# Side-chain changes in a nanobody against the formate dehydrogenase F4B subunit

The binder covers a surface of helices and connecting loops on the formate dehydrogenase F4B subunit from Alphaproteobacteria. An N-terminal helix presents a largely hydrophobic face, neighbouring loops expose backbone groups for hydrogen bonding, and charged side chains lie among them.

Target sequence: MSEKAPEIDRFLALVAAAQAGDGRLTTIQAGLLVAAELGIAHDSRSFARRLGIAHSLVLRELNALTERNGVIEIVKRDPKTMRMHYTLPPASRRKHGRQSASH

Starting nanobody (VHH): DVQLVESGGGLVQAGGSLRLSCAASGFTSGFGWMYWGRQAPGKGREWVSGINVNDGSTYYASSVKGRFTISRDNAKNTLYLQMNNLKPEDTALYYCATYRFSSDPSERPGYYWGQGTQVTVSS

Co-folded model of the target and the binder:
């Protein structure tokens, strides 16, 4: 558990790579996607805590990200904590480049 | 314009104490964790301790846990590292760092660093 800093270095590199592949992503949005891909976080509050980002800012960025089809899916919202649970769409169901039935 | 300036380093005998400071300026929203790192001559960089500026959560490397204490003065935007029971292996250049996540898609993740303050522990 004393290796948090090396993991954050790798995490930041992956965030930068995600932004290079999609110039519309903010660093928070790219972080949300990378964290979900790696299994580090699947809800807004856990992501906020692990990265040290205010939960309200994460919620704002996550909501903006949901306006893009095929990028992220909201599983549920907890009205008491404001926590949003999310998942990545499977590669076979992403809108762009998707090949249903033929693959 | 983010600046981080470390101070409080020096020469101290083993078993002694030092308190490092990191004065931060140019900070706005978007910074979550602040860290102390160190680099001994001929070795790679090592993260020593961190603090979440939003909720006060802390991190300590196993080599310093129980001896070092990180803290922050929110009013002065200053990060501290209290170092007790210092050992010769703690000899290093100590630097503070932070990273930023933002809502600006033109920004990329990265660290902001200070220049460091030297700590030398004699036996």

Residues are numbered sequentially along each chain, without an antibody numbering scheme. All structures and all shifts in binding are computed predictions, and none has been checked by measurement.

In the starting model, the binder's CDR3 supplies most of the interface, reaching from target Ile8, Asp9 and Leu12 to target Thr27 and Leu51. CDR1 and CDR2 meet the stretch around target Gly52, while the framework rests against the target's N-terminus. Each mutant is made from the current lead, meaning the best design so far.

## Phe101Leu

Binder Phe101, in CDR3, sits in a hydrophobic patch formed by target Phe11, Leu12, Val15, Thr27, Ile28, Leu51 and Ile53. With leucine here, predicted affinity rises, and the mutant becomes the current lead.

Leu101 keeps target Thr27, Ile28, Leu51 and Ile53 but no longer reaches the N-terminal helix. Elsewhere, binder Arg45 gains a salt bridge to target Asp9, and binder Tyr99 settles against target Leu51. Leucine may match the shape of the patch better than a rigid ring, despite touching less of it.

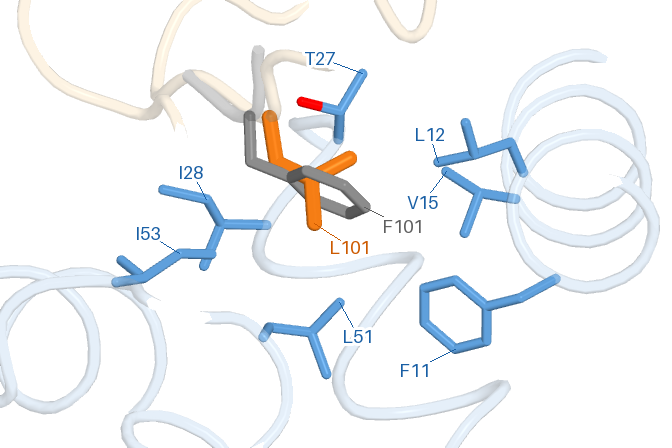
Phe101Leu, with the old side chain gray, the new one orange, and target residues including Phe11, Thr27, Ile28 and Ile53 blue. In every panel, a dashed line is a polar contact in that particular model; some don't hold up in repeat predictions, and the text doesn't count them.

## Trp33Tyr/Glu107Asp

In CDR1, Trp33 lies against target Leu51 and hydrogen-bonds to the backbone of target Arg50. In CDR3, the backbone of Glu107 bonds to target Gln19. The mutant is predicted to bind worse and is set aside.

Tyr33 only grazes the target. Asp107 keeps its backbone bond and adds another to target Thr27, while binder Ser102 loses its own bond to that threonine. Looser contact at position 33 could explain the decline, but the changes are not tested separately.

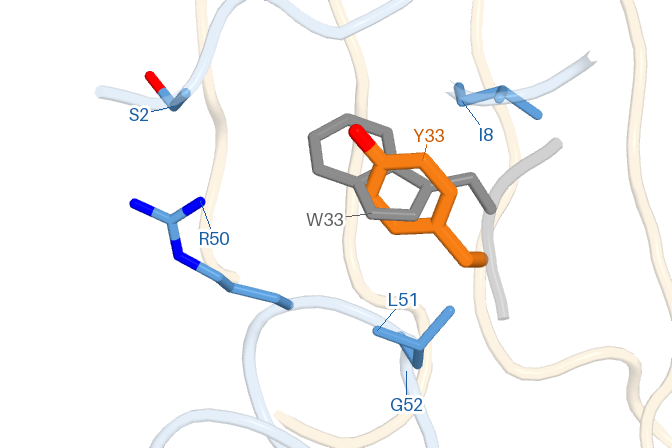
Trp33Tyr beside target Ile8, Arg50, Leu51 and Gly52.

## Leu101Val

Binder Leu101 contacts target Thr27, Ile28, Leu51 and Ile53. On shortening it to valine, predicted affinity falls sharply, so leucine stays.

The mutant cannot be placed reliably on the target, leaving its contacts unknown. Valine branches close to the backbone and probably cannot reach far enough into the patch.

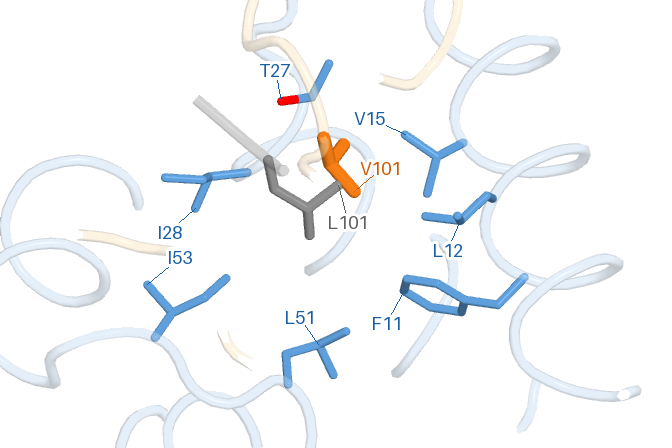
Leu101Val laid onto the earlier design's pose, among target Thr27, Ile28, Leu51 and Ile53.

## Trp33Ile/Pro109Val

Binder Trp33 engages target Arg50 and Leu51, while Pro109 in CDR3 rests on target Leu12, Val15, Ala16 and Thr27. This pair is predicted to bind better, and both changes enter the current lead.

Ile33 gives up the hydrogen bond to target Arg50 and lies against target Leu51 and Gly52. Val109 keeps proline's partners, and the backbone of binder Pro105 gains a bond to target Gln19. Compact aliphatic side chains may let the loops settle more comfortably, though neither change can be credited alone.

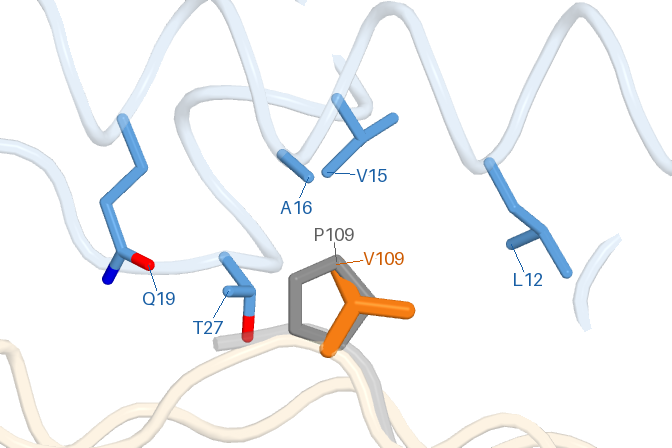
Pro109Val with target Leu12, Val15, Ala16, Gln19 and Thr27.

## Asn52Tyr

Asn52, in the binder's CDR2, hydrogen-bonds to the backbone of target Arg49. The tyrosine mutant is predicted to bind far worse and is dropped.

No trustworthy model of the complex emerges. A small amide can approach the target backbone closely, and a bulky ring would plausibly break that bond and crowd the site.

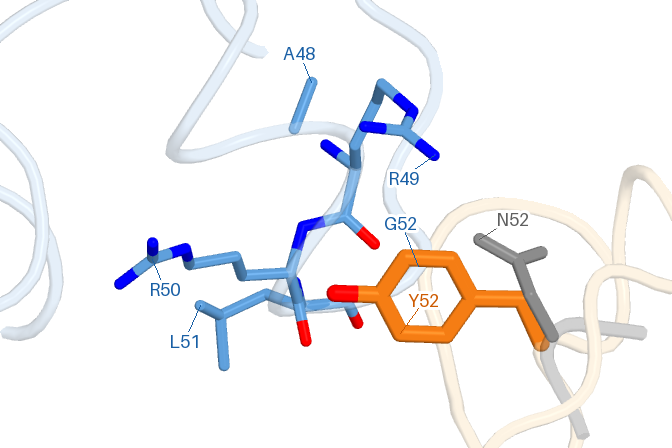
Asn52Tyr superimposed on the earlier design's pose, near target Ala48 through Gly52.

## Glu107Arg

Binder Glu107 bonds to target Gln19 through its main chain. Reversing the charge leaves predicted affinity about the same, and the current lead keeps glutamate.

Arg107 makes the same bond. The side chain probably matters little because the contact does not depend on it.

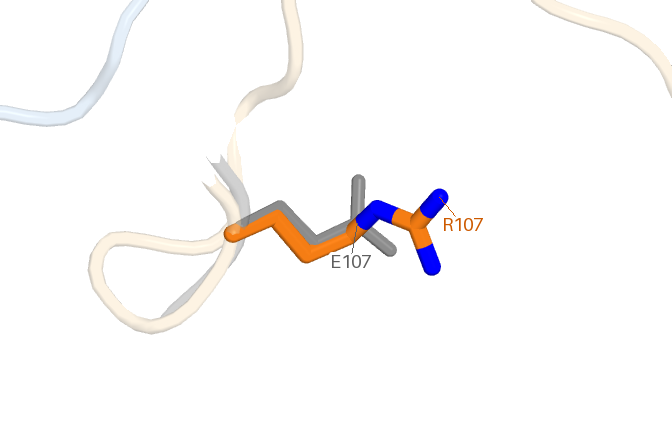
Glu107Arg, with no target residue near enough to be drawn.

## Leu101Ser/Pro105Gln

In CDR3, Leu101 now touches target Thr27, Ile28 and Ile53, while Pro105 leans on target Thr26 and bonds through its backbone to target Gln19. Predicted affinity falls steeply, and neither change is kept.

The binding geometry is too uncertain to interpret. Serine would put a small polar group in a hydrophobic patch, and losing proline could loosen the loop. Either or both may be responsible.

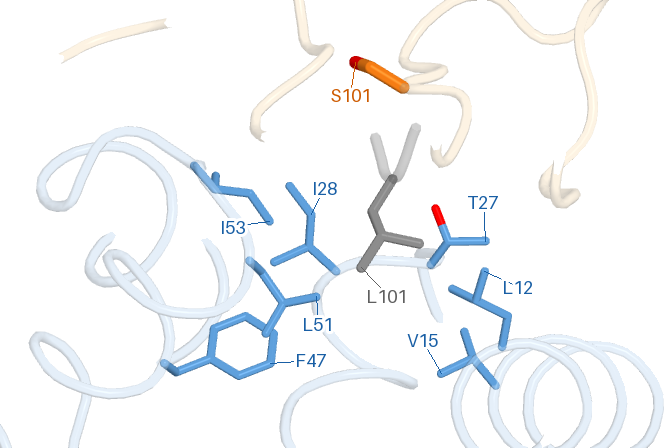
Leu101Ser placed on the earlier design's pose, with target Thr27, Ile28, Phe47 and Ile53.

## Asn54Val/Asp55Thr

In CDR2, Asn54 hydrogen-bonds to the backbone of target Gly52, and Asp55 brushes target Arg49. Together the changes are predicted to bind worse, so the current lead stands.

Val54 touches target Gly52 without the bond, and Thr55 rests against target Arg49. Binder Ile33 loses its contacts with target Leu51 and Gly52. That loss, or the removal of a negative charge near the arginine, may outweigh the new packing.

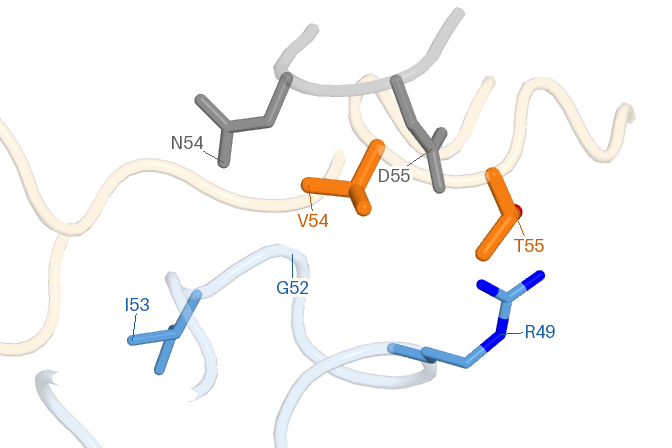
Asn54Val/Asp55Thr beside target Arg49, Gly52 and Ile53.

## Tyr35Pro

Binder Tyr35, at the end of CDR1, touches target Ile8. Proline brings a large fall in predicted affinity and is rejected.

Pro35 has no consistent contact with the target, and binder Ile33 loses target Gly52. Proline lacks a backbone NH and restricts the chain's shape, so it probably disturbs the strand supporting CDR1.

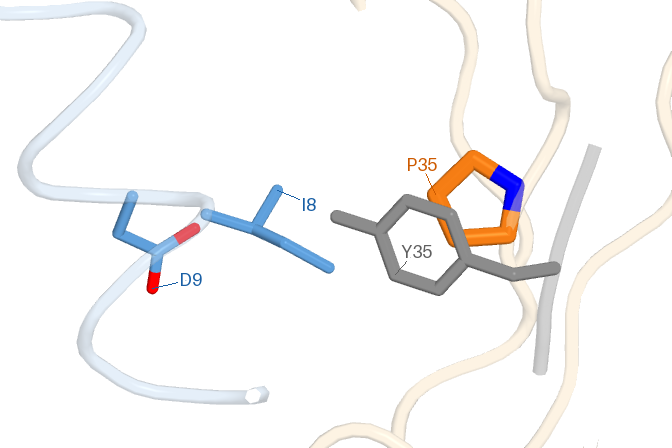
Tyr35Pro near target Ile8 and Asp9.

## Asn54Arg

Binder Asn54, bonded to the backbone of target Gly52, now changes alone. The mutant is predicted to bind about as well as the current lead, which retains asparagine.

Arg54 loses the bond but stretches along target Gly52, Ile53 and Ala54. The broader contact may compensate, and the bond itself appears dispensable.

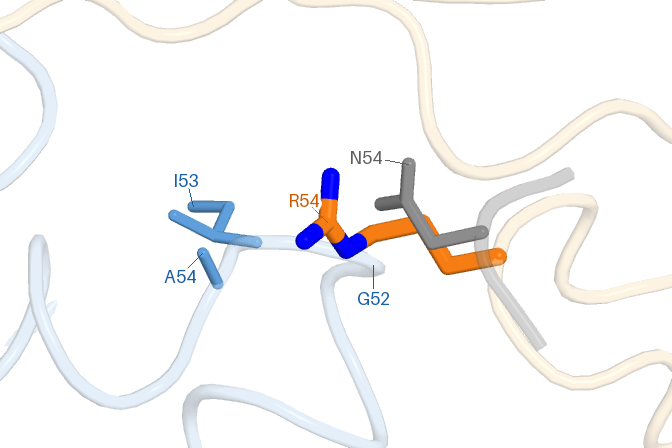
Asn54Arg with target Gly52, Ile53 and Ala54.

## Tyr111Arg

Tyr111, late in CDR3, hydrogen-bonds to target Asp9 and lies against both it and target Leu12. Predicted affinity rises with arginine, making this mutant the current lead.

Arg111 forms a salt bridge with target Asp9 and still touches target Leu12. Backbone hydrogen bonds appear from binder Ile33 to target Leu51 and from binder Ser102 to target Thr26, although binder Tyr35 and Trp47 lose target Ile8. Arginine likely suits this site because its charged tip pairs with the acid while its aliphatic stem covers the leucine.

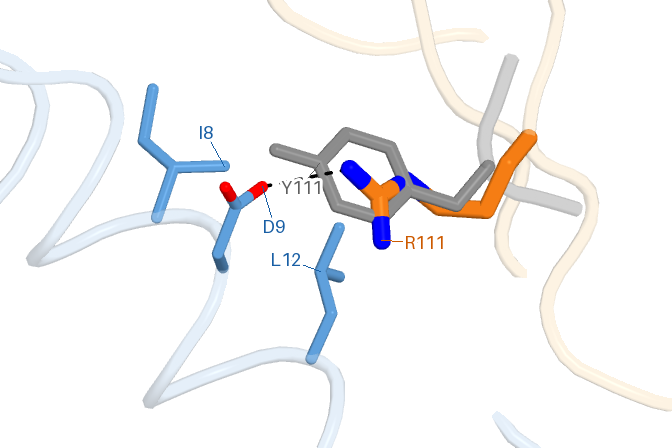
Tyr111Arg beside target Ile8, Asp9 and Leu12.

## Leu101Phe

This change restores the starting residue where binder Leu101 meets target Thr27, Ile28 and Ile53. The mutant is predicted to bind far worse, and leucine remains.

The ring adds contacts with target Phe11, Leu12 and Leu51. However, binder Ser102 loses backbone bonds to target Thr26 and Thr27, and binder Ile33 loses its bond to target Leu51. The extra bulk may hold the neighbouring backbone away from the target, consistent with the earlier preference for leucine.

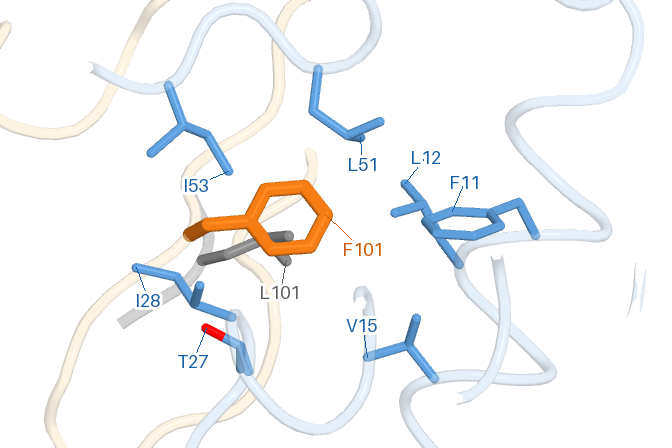
Leu101Phe among target Phe11, Leu12, Thr27, Ile28, Leu51 and Ile53.

## Ser102Lys/Asp104Gly

In CDR3, the backbone of Ser102 hydrogen-bonds with target Thr26, Thr27 and Ile28, while Asp104 only skims target Thr26. Predicted affinity falls a long way, and the pair is discarded.

Lys102 retains only a bond to target Thr27, and Gly104 remains marginal. A long lysine may not fit where the chains run so close, and glycine may make the loop too flexible. Their effects cannot be separated here.

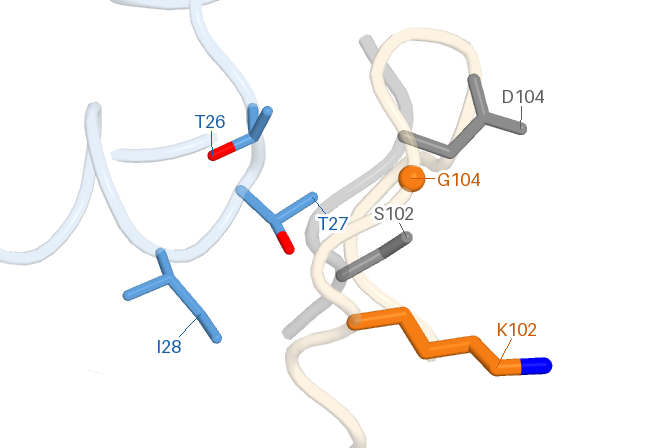
Ser102Lys/Asp104Gly next to target Thr26, Thr27 and Ile28.

## Gly30Leu/Tyr99Phe

Gly30 in CDR1 makes faint contact with target Ile53 and Leu57. Tyr99 in CDR3 nestles among target Ile8, Leu12 and Leu51, hydrogen-bonding to the backbone of the last. This mutant is predicted to bind worse and is not carried forward.

Phe99 preserves the ring contacts but lacks the hydroxyl for the bond, and Leu30 finds no lasting partner. The missing hydroxyl is a plausible cause, though replacing glycine could also strain CDR1.

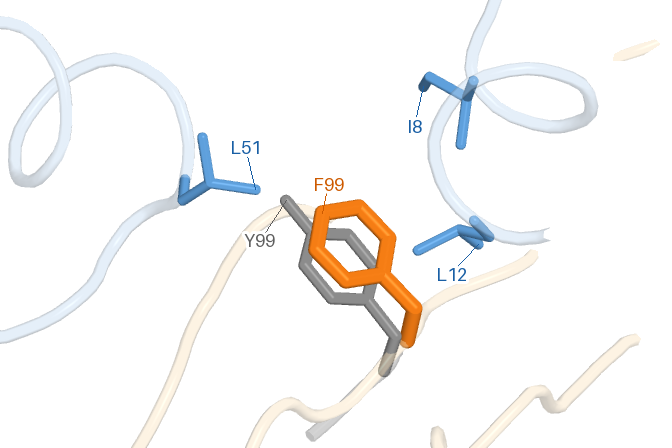
Tyr99Phe with target Ile8, Leu12 and Leu51.

## Val109Met

Binder Val109 sits against target Leu12, Val15 and Thr27. With methionine, the nanobody is predicted to bind much worse, so valine is retained.

Met109 loses target Val15, and the backbone bonds from binder Ile33 to target Leu51 and binder Ser102 to target Thr26 disappear. This helix face seems to suit compact residues such as valine or proline better than a long, flexible one.

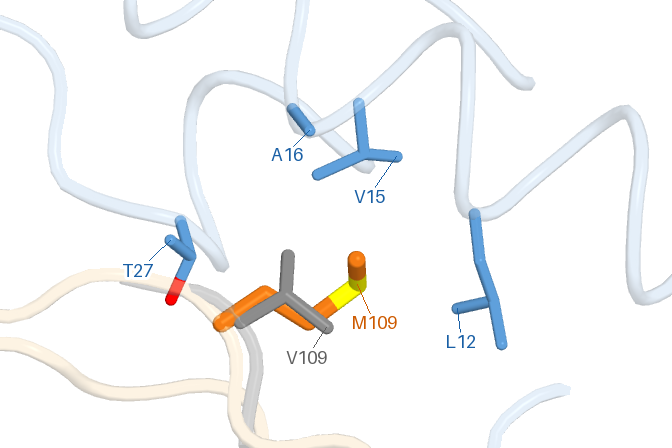
Val109Met beside target Leu12, Val15, Ala16 and Thr27.

## Asp55Gln

Binder Asp55 lies just within reach of target Arg49. Predicted affinity falls with glutamine, leaving the current lead unchanged.

Gln55 is similarly peripheral, but binder Asn54 loses its bond to target Gly52, and binder Ile33 and Ser102 also lose backbone bonds. Both mutants that neutralize position 55 fare worse, suggesting that aspartate offers a loose attraction to the arginine or helps shape CDR2.

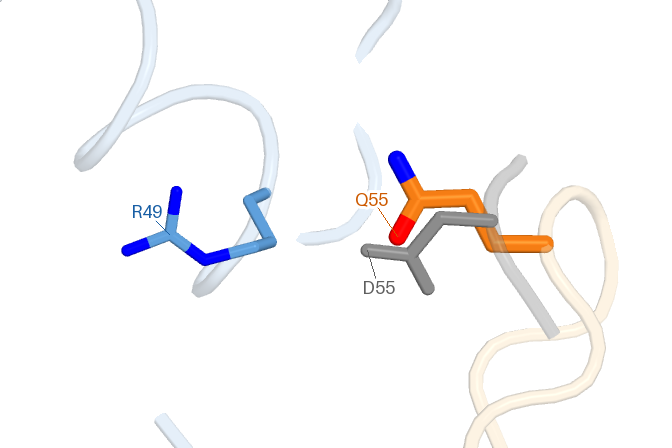
Asp55Gln near target Arg49.

## Gly32Thr

Gly32 in CDR1 lightly contacts target Leu51, Gly52 and Ile53. The threonine mutant is predicted to bind far worse, and glycine stays.

Thr32 gains no firm contact, and its neighbour Ile33 loses the backbone bond to target Leu51. Binder Ser102 also loses its bond to target Thr26. Glycine may permit a backbone shape or close approach that a branched residue cannot.

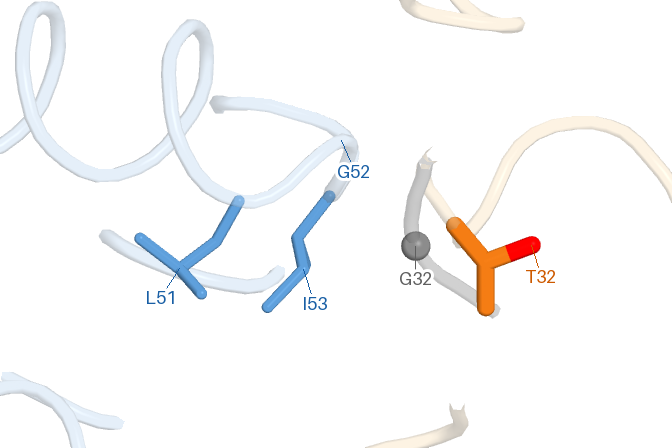
Gly32Thr beside target Leu51, Gly52 and Ile53.

## The resulting design

The best design overall is Trp33Ile/Phe101Leu/Pro109Val/Tyr111Arg. It is predicted to bind far better than the starting nanobody, and its interface is modelled with confidence.

Final sequence: DVQLVESGGGLVQAGGSLRLSCAASGFTSGFGIMYWGRQAPGKGREWVSGINVNDGSTYYASSVKGRFTISRDNAKNTLYLQMNNLKPEDTALYYCATYRLSSDPSERVGRYWGQGTQVTVSS

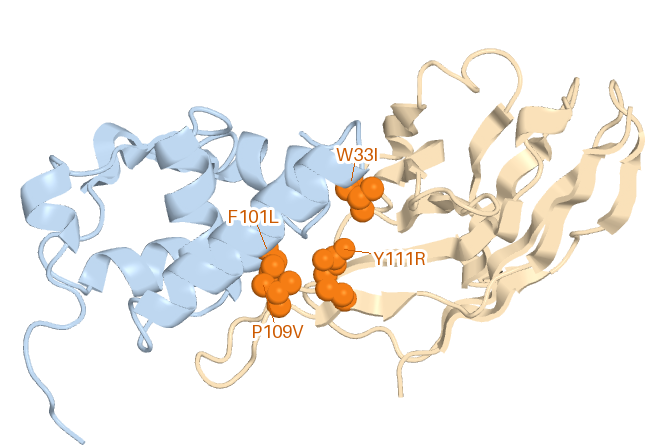
The whole final complex, with the target pale blue, the binder pale orange, and side chains that differ from the start as orange spheres.

## What this target wants from a binder

The predictions favor a CDR3 with closely fitted hydrophobic side chains. Leucine at binder position 101 suits the patch at target Thr27, Ile28 and Ile53 better than either phenylalanine or valine. Along the N-terminal helix, they favor a compact residue at binder position 109 and an arginine at 111 to pair with target Asp9.

They also favor hydrogen bonds to the target's exposed backbone. Binder Ser102 pairs with target Thr27 and Ile28, binder Ile33 and Tyr99 with target Leu51, and binder Asn52 with target Arg49. The side-chain preferences at 33, 99 and 102 are less certain, since they come only from paired changes.

On the binder, the models argue against added bulk at 32, 52 and 109, proline at 35, and loss of the aspartate at 55. Positions 54 and 107 accept arginine with little predicted effect. Overall, the predictions favor side chains that let the two backbones meet, even over larger ones that touch more of the target.